# A minibinder for a DUF4145 protein, one mutant at a time

Our target was the DUF4145 domain-containing protein from Nonomuraea.

Target sequence: MIPEREQIGSVDLTTWRVVPADGNPDKDEHGAWAIAGGDSDEYDLYLEVREADRPREVARFVVEAVTRHARGLRLKGALADVAHVRDRQPADDERAPSNPSLPDVTKLAHLVEAVGGLAHEVSQAVPRDERGAYQDRLYGQLAQVAATTVAWMEAVLSERTPDPDAGPVGA

Starting binder: MSDGEYREFNEEKRQLSLAIISFFQEPIPILEVRRDENTAEYKATGSQAAKAEAEYLARVIKQAEKTIEELRAVIRALP

The predicted pose of the binder on its target:
């Protein structure tokens, strides 16, 4: 499911494009131009640029800014989903990958286990009409893998100088 | 999906399956060594922590091996 943050109400920000306005059928650069939103020839949104010296360039600038914003929202949305998954992982478990005392090999085992969830989804048959549902499940497993990686990163960041003379960590 | 889109989707799935198999193959021997070290510590000292660690690593290894076989089956079944 695409995060709602790439939309304002029902308007999908990724579909915005520059079109000639109804009064400019010849596509004159200096005539009227508009911004259309929506997936089809029936617009969910129509914003006409009026009374500008260079209306097509104004429309193009706005579409580019909105597209850049929507792409930034996608990254932020993915990072927010990862943070949400990370927040739900056990915090008080000495075996958790966020524990700086846990041996690196054991943290690697946690990552291997998380990738196993991703592999499970890849191993499932996907009917022709269920690609979207598969992608949603895959996205969820990718978030789990990323959250496990973030937990390990937290252990690295929280780690003071390891004691090289100490025995196995977490043994 | 169209026939062309479905063919491309399945080829991407084949390549992803191969990559995941390769990903699992490298850490398995590392995990096996650590499992065996913990098993030996348990046998020598009775450490319950070493026993729990060895059992955990054994489960992760078994899951990874099963996943590799499932992905190989996927690759064989794709057109």
């Amino acid at each position: 499911m695409i995060p709602e943050r790439e939309q304002i109400g029902s308007v999908d920000l990724t579909t915005w494009r520059v079109v000639p306005a109804d009064g400019n059928p010849d596509k004159d650069e200096h005539g009227a131009w508009a911004i259309a939103g929506g997936d089809s020839d029936e617009y969910d949104l129509y914003l006409e640029v009026r009374e500008a010296d260079r209306p097509r360039e104004v429309a193009r600038f706005v579409v580019e800014a909105v597209t850049r914003h929507a792409r930034g929202l996608r990254l932020k949305g993915a990072l927010a989903d990862v943070a949400h998954v990370r927040d739900r992982q056990p915090a008080d478990d000495e075996r958790a990958p966020s524990n700086p005392s846990l041996p690196d090999v054991t943290k690697l085992a946690h990552l291997v286990e998380a990738v196993g969830g991703l592999a499970h989804e890849v191993s499932q048959a996907v009917p022709r009409d269920e690609r979207g549902a598969y992608q949603d499940r895959l996205y969820g497993q990718l978030a789990q893998v990323a959250a496990t990686t973030v937990a390990w990163m937290e252990a690295v960041l929280s780690e003071r100088t390891p004691d090289p003379d100490a025995g196995p960590v977490g043994a | 999906m169209s026939d062309g889109e479905y063919r491309e989707f399945n080829e991407e799935k084949r390549q992803l399956s191969l990559a995941i198999i390769s990903f699992f193959q490298e850490p398995i021997p590392i995990l096996e060594v650590r499992r065996d070290e913990n098993t030996a510590e348990y046998k020598a000292t009775g450490s319950q922590a070493a026993k729990a660690e060895a059992e955990y690593l054994a489960r992760v290894i078994k899951q990874a091996e099963k996943t590799i076989e499932e992905l190989r089956a996927v690759i064989r079944a794709l057109p």

Every structure and binding outcome here was predicted by computation, and none was measured.

## Contacts along the two helices

For our first mutant, F9->R in the binder's first helix, the predicted outcome was a large loss of affinity. F9 had rested against the target's V126, R131 and Y134, and with arginine no reliable pose emerged. A positive charge probably made a poor substitute for a flat ring beside target R131. The starting binder remained the template, meaning the best design so far.

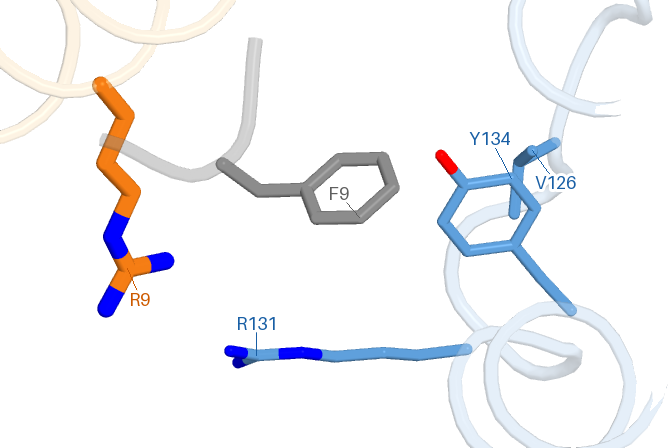
F9->R laid onto the template's pose, with the old side chain gray, the new one orange and target V126, R131 and Y134 blue. In every panel, a dashed line is a polar contact in that particular model; only those that persist from model to model count as bonds in the text.

With R34->L, farther along that helix, the binder's predicted hold loosened. R34 had touched target V105, so leucine might seem a natural partner, yet the mutant could not be placed with confidence. Hydrophobicity alone was apparently not enough.

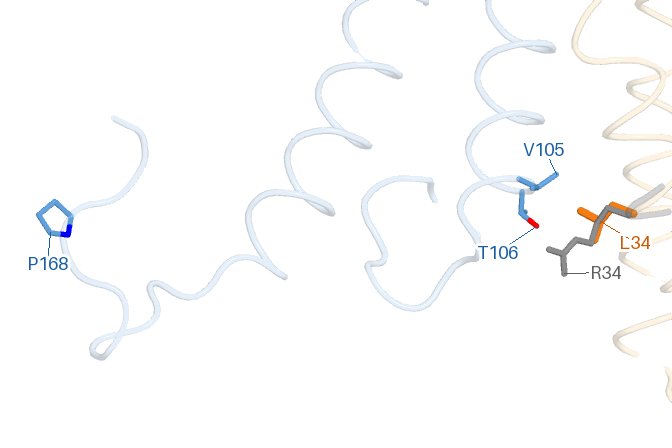
R34->L beside target V105, T106 and P168.

E53->W, in the second helix, left the modelled hold far looser than the template's. The glutamate had formed a salt bridge with target R95 and a hydrogen bond to target T106. The new pose was uncertain, but a bulky, neutral ring could not have supplied that charge pair.

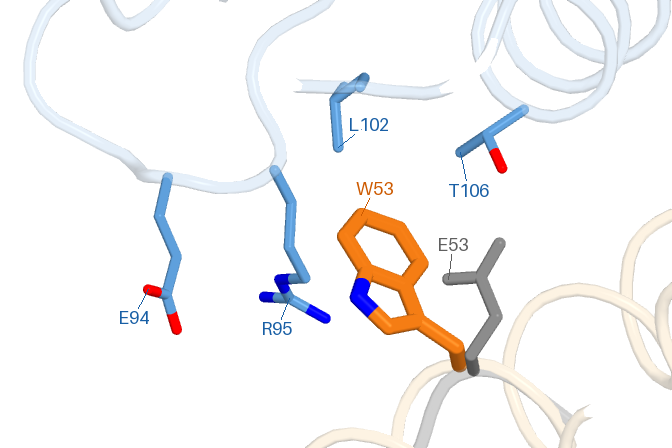
E53->W among target E94, R95, L102 and T106.

In the Y56->W mutant, a turn away, predicted binding was weaker than in the template. The tyrosine had leaned on the target's R95 and A109 and hydrogen-bonded to its H110 and E113. Tryptophan gave no dependable pose, perhaps because it is larger and lacks the hydroxyl.

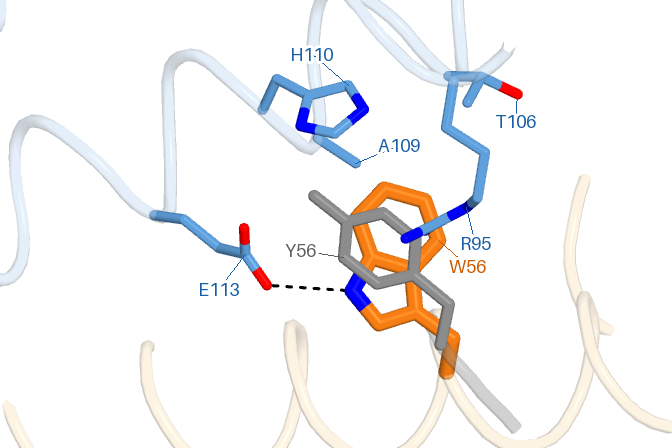
Y56->W with target R95, A109, H110 and E113.

## The N-terminal loop and the first helix

We computed S2->W, in the binder's opening loop, against the template, and the result was strongly negative for binding. Serine had only grazed target R128, but its binder neighbors M1 and D3 both held that arginine. A large ring may have disturbed them, though the pose was too uncertain to tell.

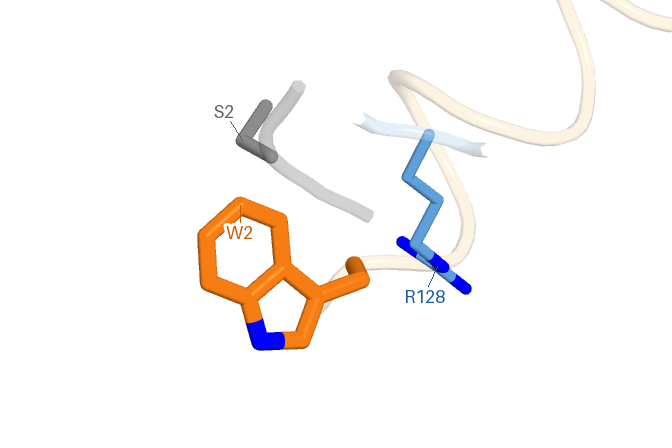
S2->W laid onto the template's pose near target R128.

For K13->L with T67->V, one change in each helix, the prediction was a large drop in affinity. K13 had contacted target V122 and hydrogen-bonded to the backbone of target Q124, while T67 had hardly reached target A119. No clear pose emerged. Leucine's side chain cannot donate that bond, but we could not separate the two changes.

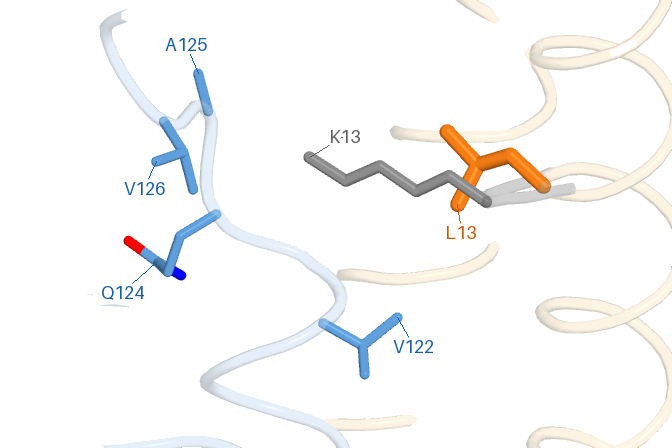
K13->L beside target V122, Q124, A125 and V126.

With L16->K, in the first helix, the computed grip slackened. Leucine had lain against target V122, and the lysine mutant had no trustworthy placement. Putting a charge against that nonpolar side chain was probably costly.

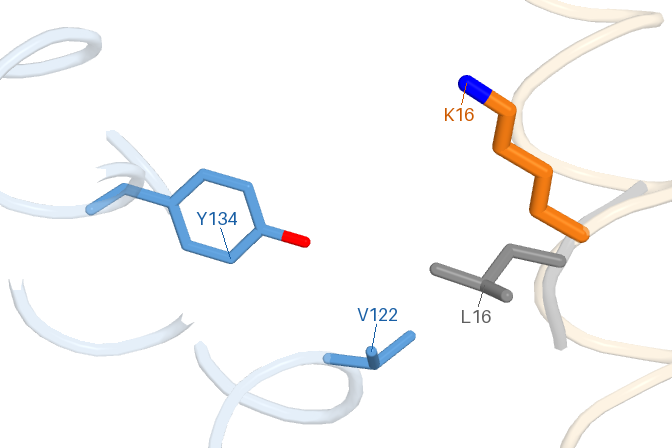
L16->K laid onto the template's pose near target V122 and Y134.

R34->G left the predicted hold far tighter, and this mutant became the template. Glycine only brushed target V105, where arginine had made full contact. Binder I30 shifted from target V105 to L108, and binder F24 lost touch with target G116. Since leucine had fared worse here, I would infer that removing bulk let the first helix settle differently.

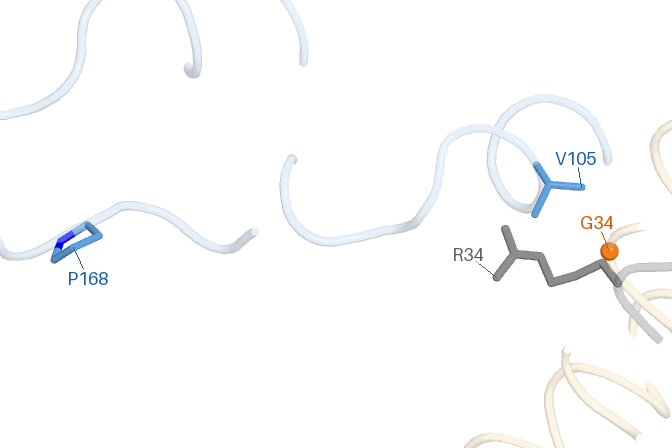
R34->G near target V105 and P168.

In the mutant combining Y6->H and F9->D, early in the first helix, modelled binding was far weaker than in the new template. Y6 had hydrogen-bonded to the backbone of target V126 and lain against target R128, next to the patch covered by F9. The pose became unreliable. Losing aromatic surface was a plausible cause, though neither change was tested alone.

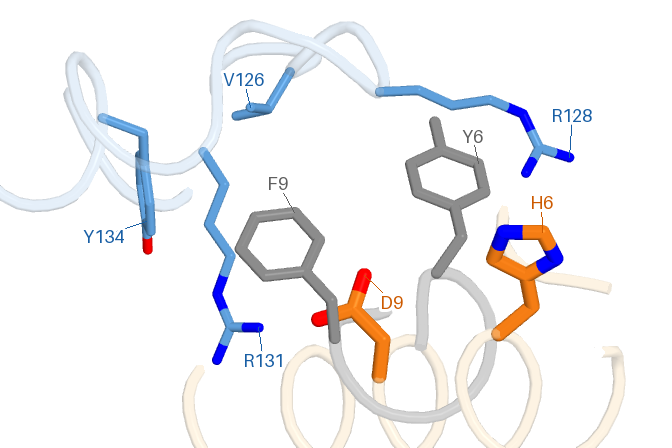
Y6->H and F9->D laid onto the template's pose, with target V126, R128, R131 and Y134.

## Facing the target's helix

Computed against the template, A64->I in the second helix came out strongly unfavorable for binding. Alanine had scarcely met target V112, which might suggest a gap to fill. Isoleucine yielded no convincing pose, so there may have been too little room for a branched side chain.

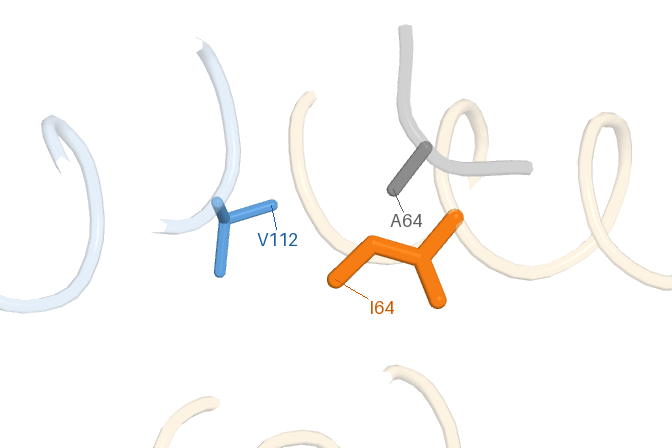
A64->I opposite target V112.

For L71->S, later in that helix, the predicted outcome was a steep loss of affinity. Leucine had covered target V122 and S123. The mutant's position was uncertain, and a small, polar serine presumably could not replace that cover.

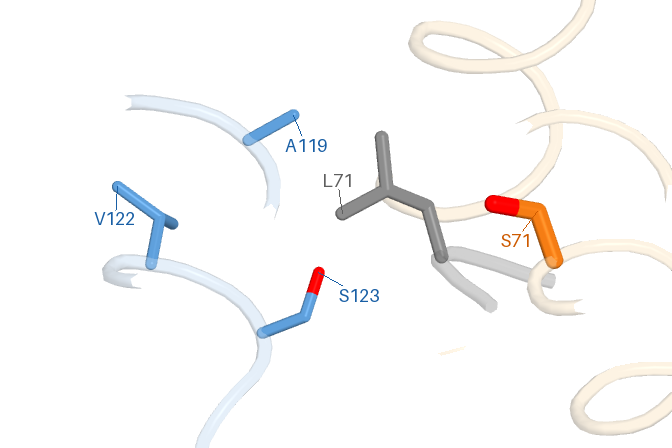
L71->S beside target A119, V122 and S123.

With L31->V and A64->L together, the expected hold loosened greatly. L31, in the first helix, had nestled against target L108 and A109, whereas A64 had just skimmed target V112. We again had no reliable pose. Crowding at position 64 would fit both mutants tried there, but shortening residue 31 could also have mattered.

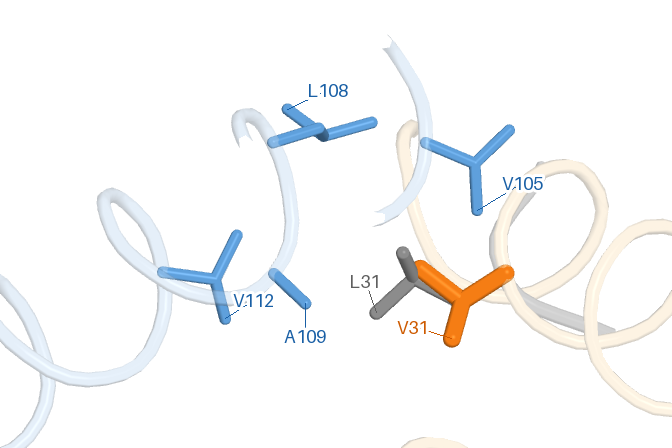
L31->V among target V105, L108, A109 and V112.

## Polar contacts with the target's loops

K13->F left the computed hold much looser than the template's. Lysine had donated a hydrogen bond to the backbone of target Q124, and phenylalanine gave no well-defined pose. Both replacements tried here removed the amino group, which suggested that this polar contact mattered.

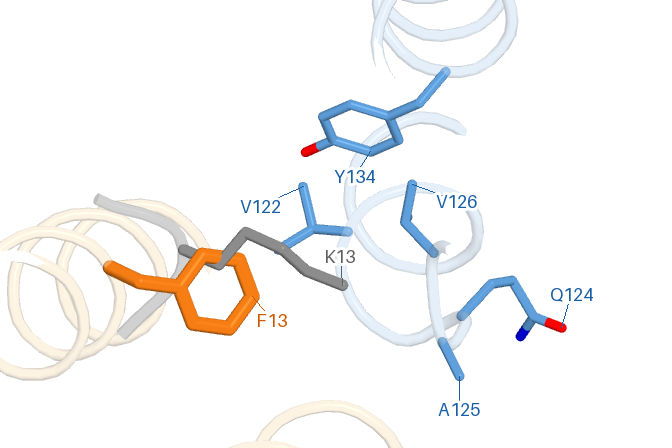
K13->F laid onto the template's pose, with target V122, Q124, V126 and Y134.

In the M1->Q and E53->Y mutant, predicted binding was far weaker than in the template. M1 had touched target R128 and R131, with a backbone hydrogen bond to the former that glutamine could in principle keep. Tyrosine could not keep E53's salt bridge to target R95. With two changes and an uncertain pose, the cause stayed open.

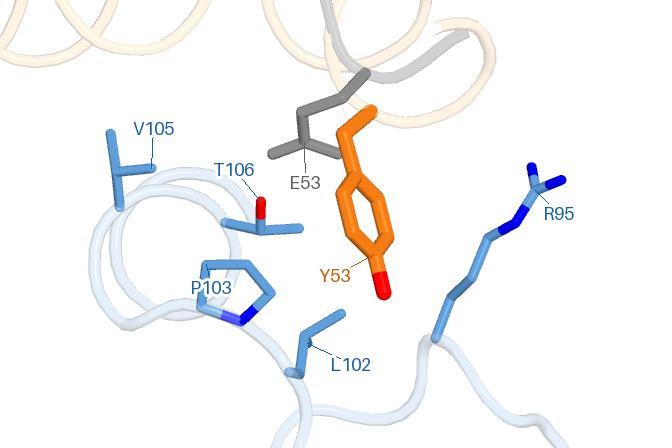
E53->Y near target R95, L102, V105 and T106.

## Packing between the helices

We computed P27->A with V74->G against the template, and the outcome was positive for binding. P27 in the first helix had pressed on target L108 and V112, and V74 in the second on target S123. Their replacements only grazed those partners, but binder F23 and L31 now reached target V112, and binder L71 reached target A119. Removing a proline may have relaxed the helix, although neither change was isolated. Both joined R34->G in the template.

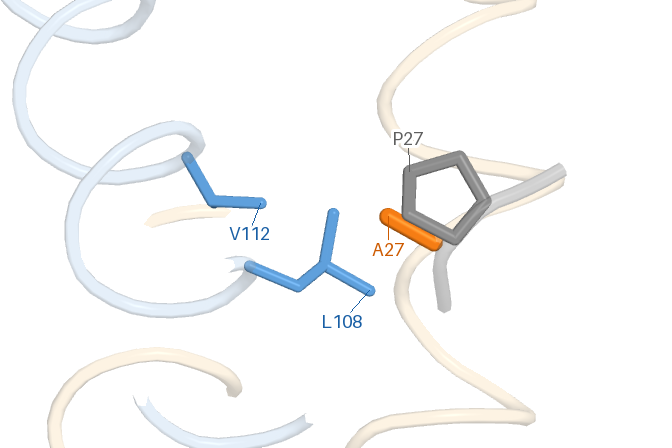
P27->A beside target L108 and V112.

For F9->I with L71->I, the prediction was a large loss of affinity. I9 kept target R131 but lost target V126 and Y134, while I71 still met target A119 and S123. Binder K13 gained a hydrogen bond to the target's V122 backbone, but binder Y6 lost its bond to target V126, and binder L31 left target V112. The missing ring was a plausible contributor, though either change could have hurt.

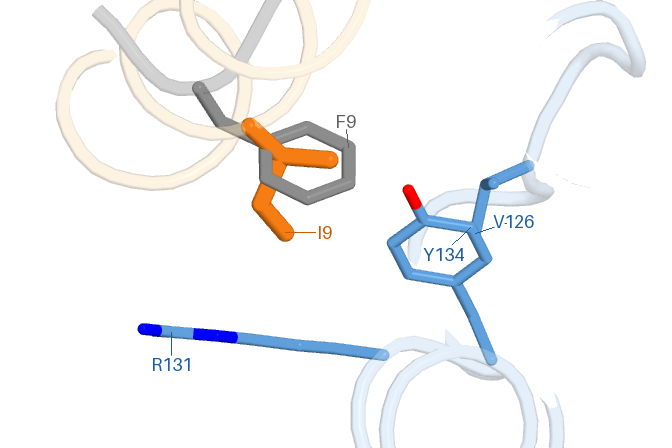
F9->I with target V126, R131 and Y134.

With L71->F alone, the modelled hold loosened sharply. Phenylalanine touched target A119 and S123 just as leucine had, and the only loss was between binder L31 and target V112. The contacts did not readily explain so large an effect.

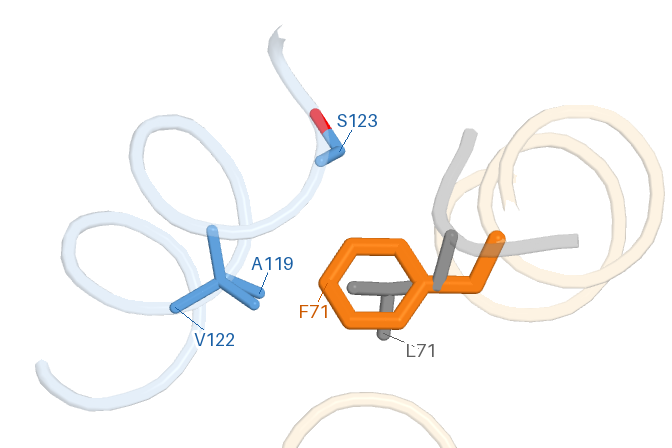
L71->F beside target A119, V122 and S123.

L16->V with V60->N left the predicted hold about as it was, and the template stayed. V16 still met target V122. In the second helix, V60 had touched target A109, V112 and E113; asparagine kept only A109, adding a hydrogen bond to its backbone. Binder Y56 lost its contacts with target E113, while binder E70 gained a hydrogen bond to target H120. Gains and losses may have cancelled.

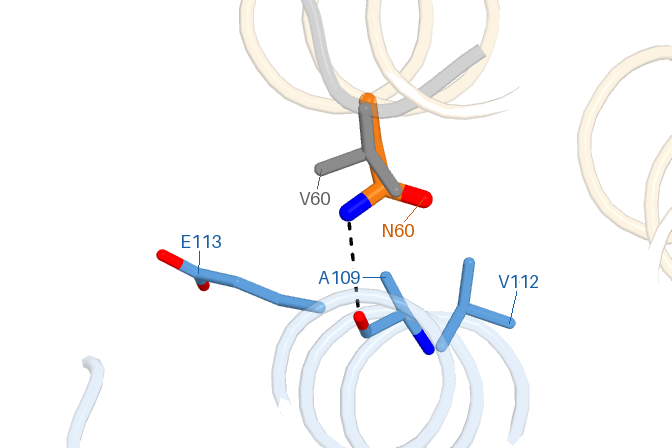
V60->N opposite target A109, V112 and E113.

## The whole interface

The best design carried P27->A, R34->G and V74->G, and was predicted to bind far better than the start, with a confidently modelled interface.

Final binder: MSDGEYREFNEEKRQLSLAIISFFQEAIPILEVGRDENTAEYKATGSQAAKAEAEYLARVIKQAEKTIEELRAGIRALP

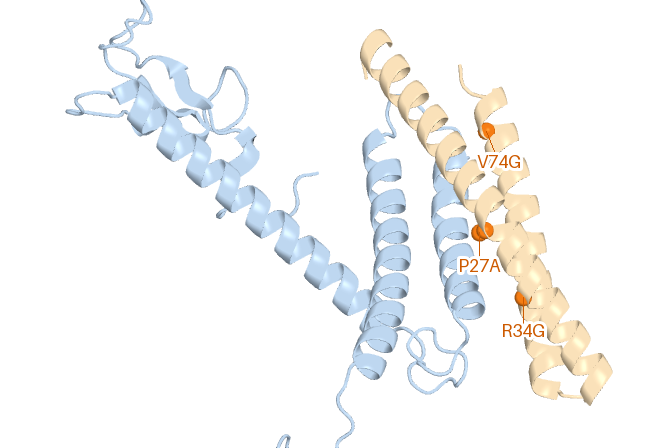
The final complex, with the target pale blue, the binder pale orange and the side chains that differ from the start as orange spheres.

So what did this target want? Along its helix from L108 to S123, the predictions favored a nonpolar binder face made of L16, I20, F23, F24, I30, L31, V60 and L71. Leucine was preferred at 71, while valine at 16 and asparagine at 60 were tolerated together. They also favored an aromatic F9 against target V126, R131 and Y134.

Around that face, the favored designs kept their polar anchors: an acidic E53 for target R95, a tyrosine at 56 for target H110 and E113, and a hydrogen-bond donor at 13 for the backbone of target Q124. Binder residues M1, S2, D3 and Y6 gathered around target R128.

Elsewhere, the predictions favored small binder residues: glycine at 34, alanine at 64, and alanine at 27 paired with glycine at 74. They argued against charge at 9 or 16, large rings at 2, 53 or 71, and adding bulk simply because a side chain made little contact.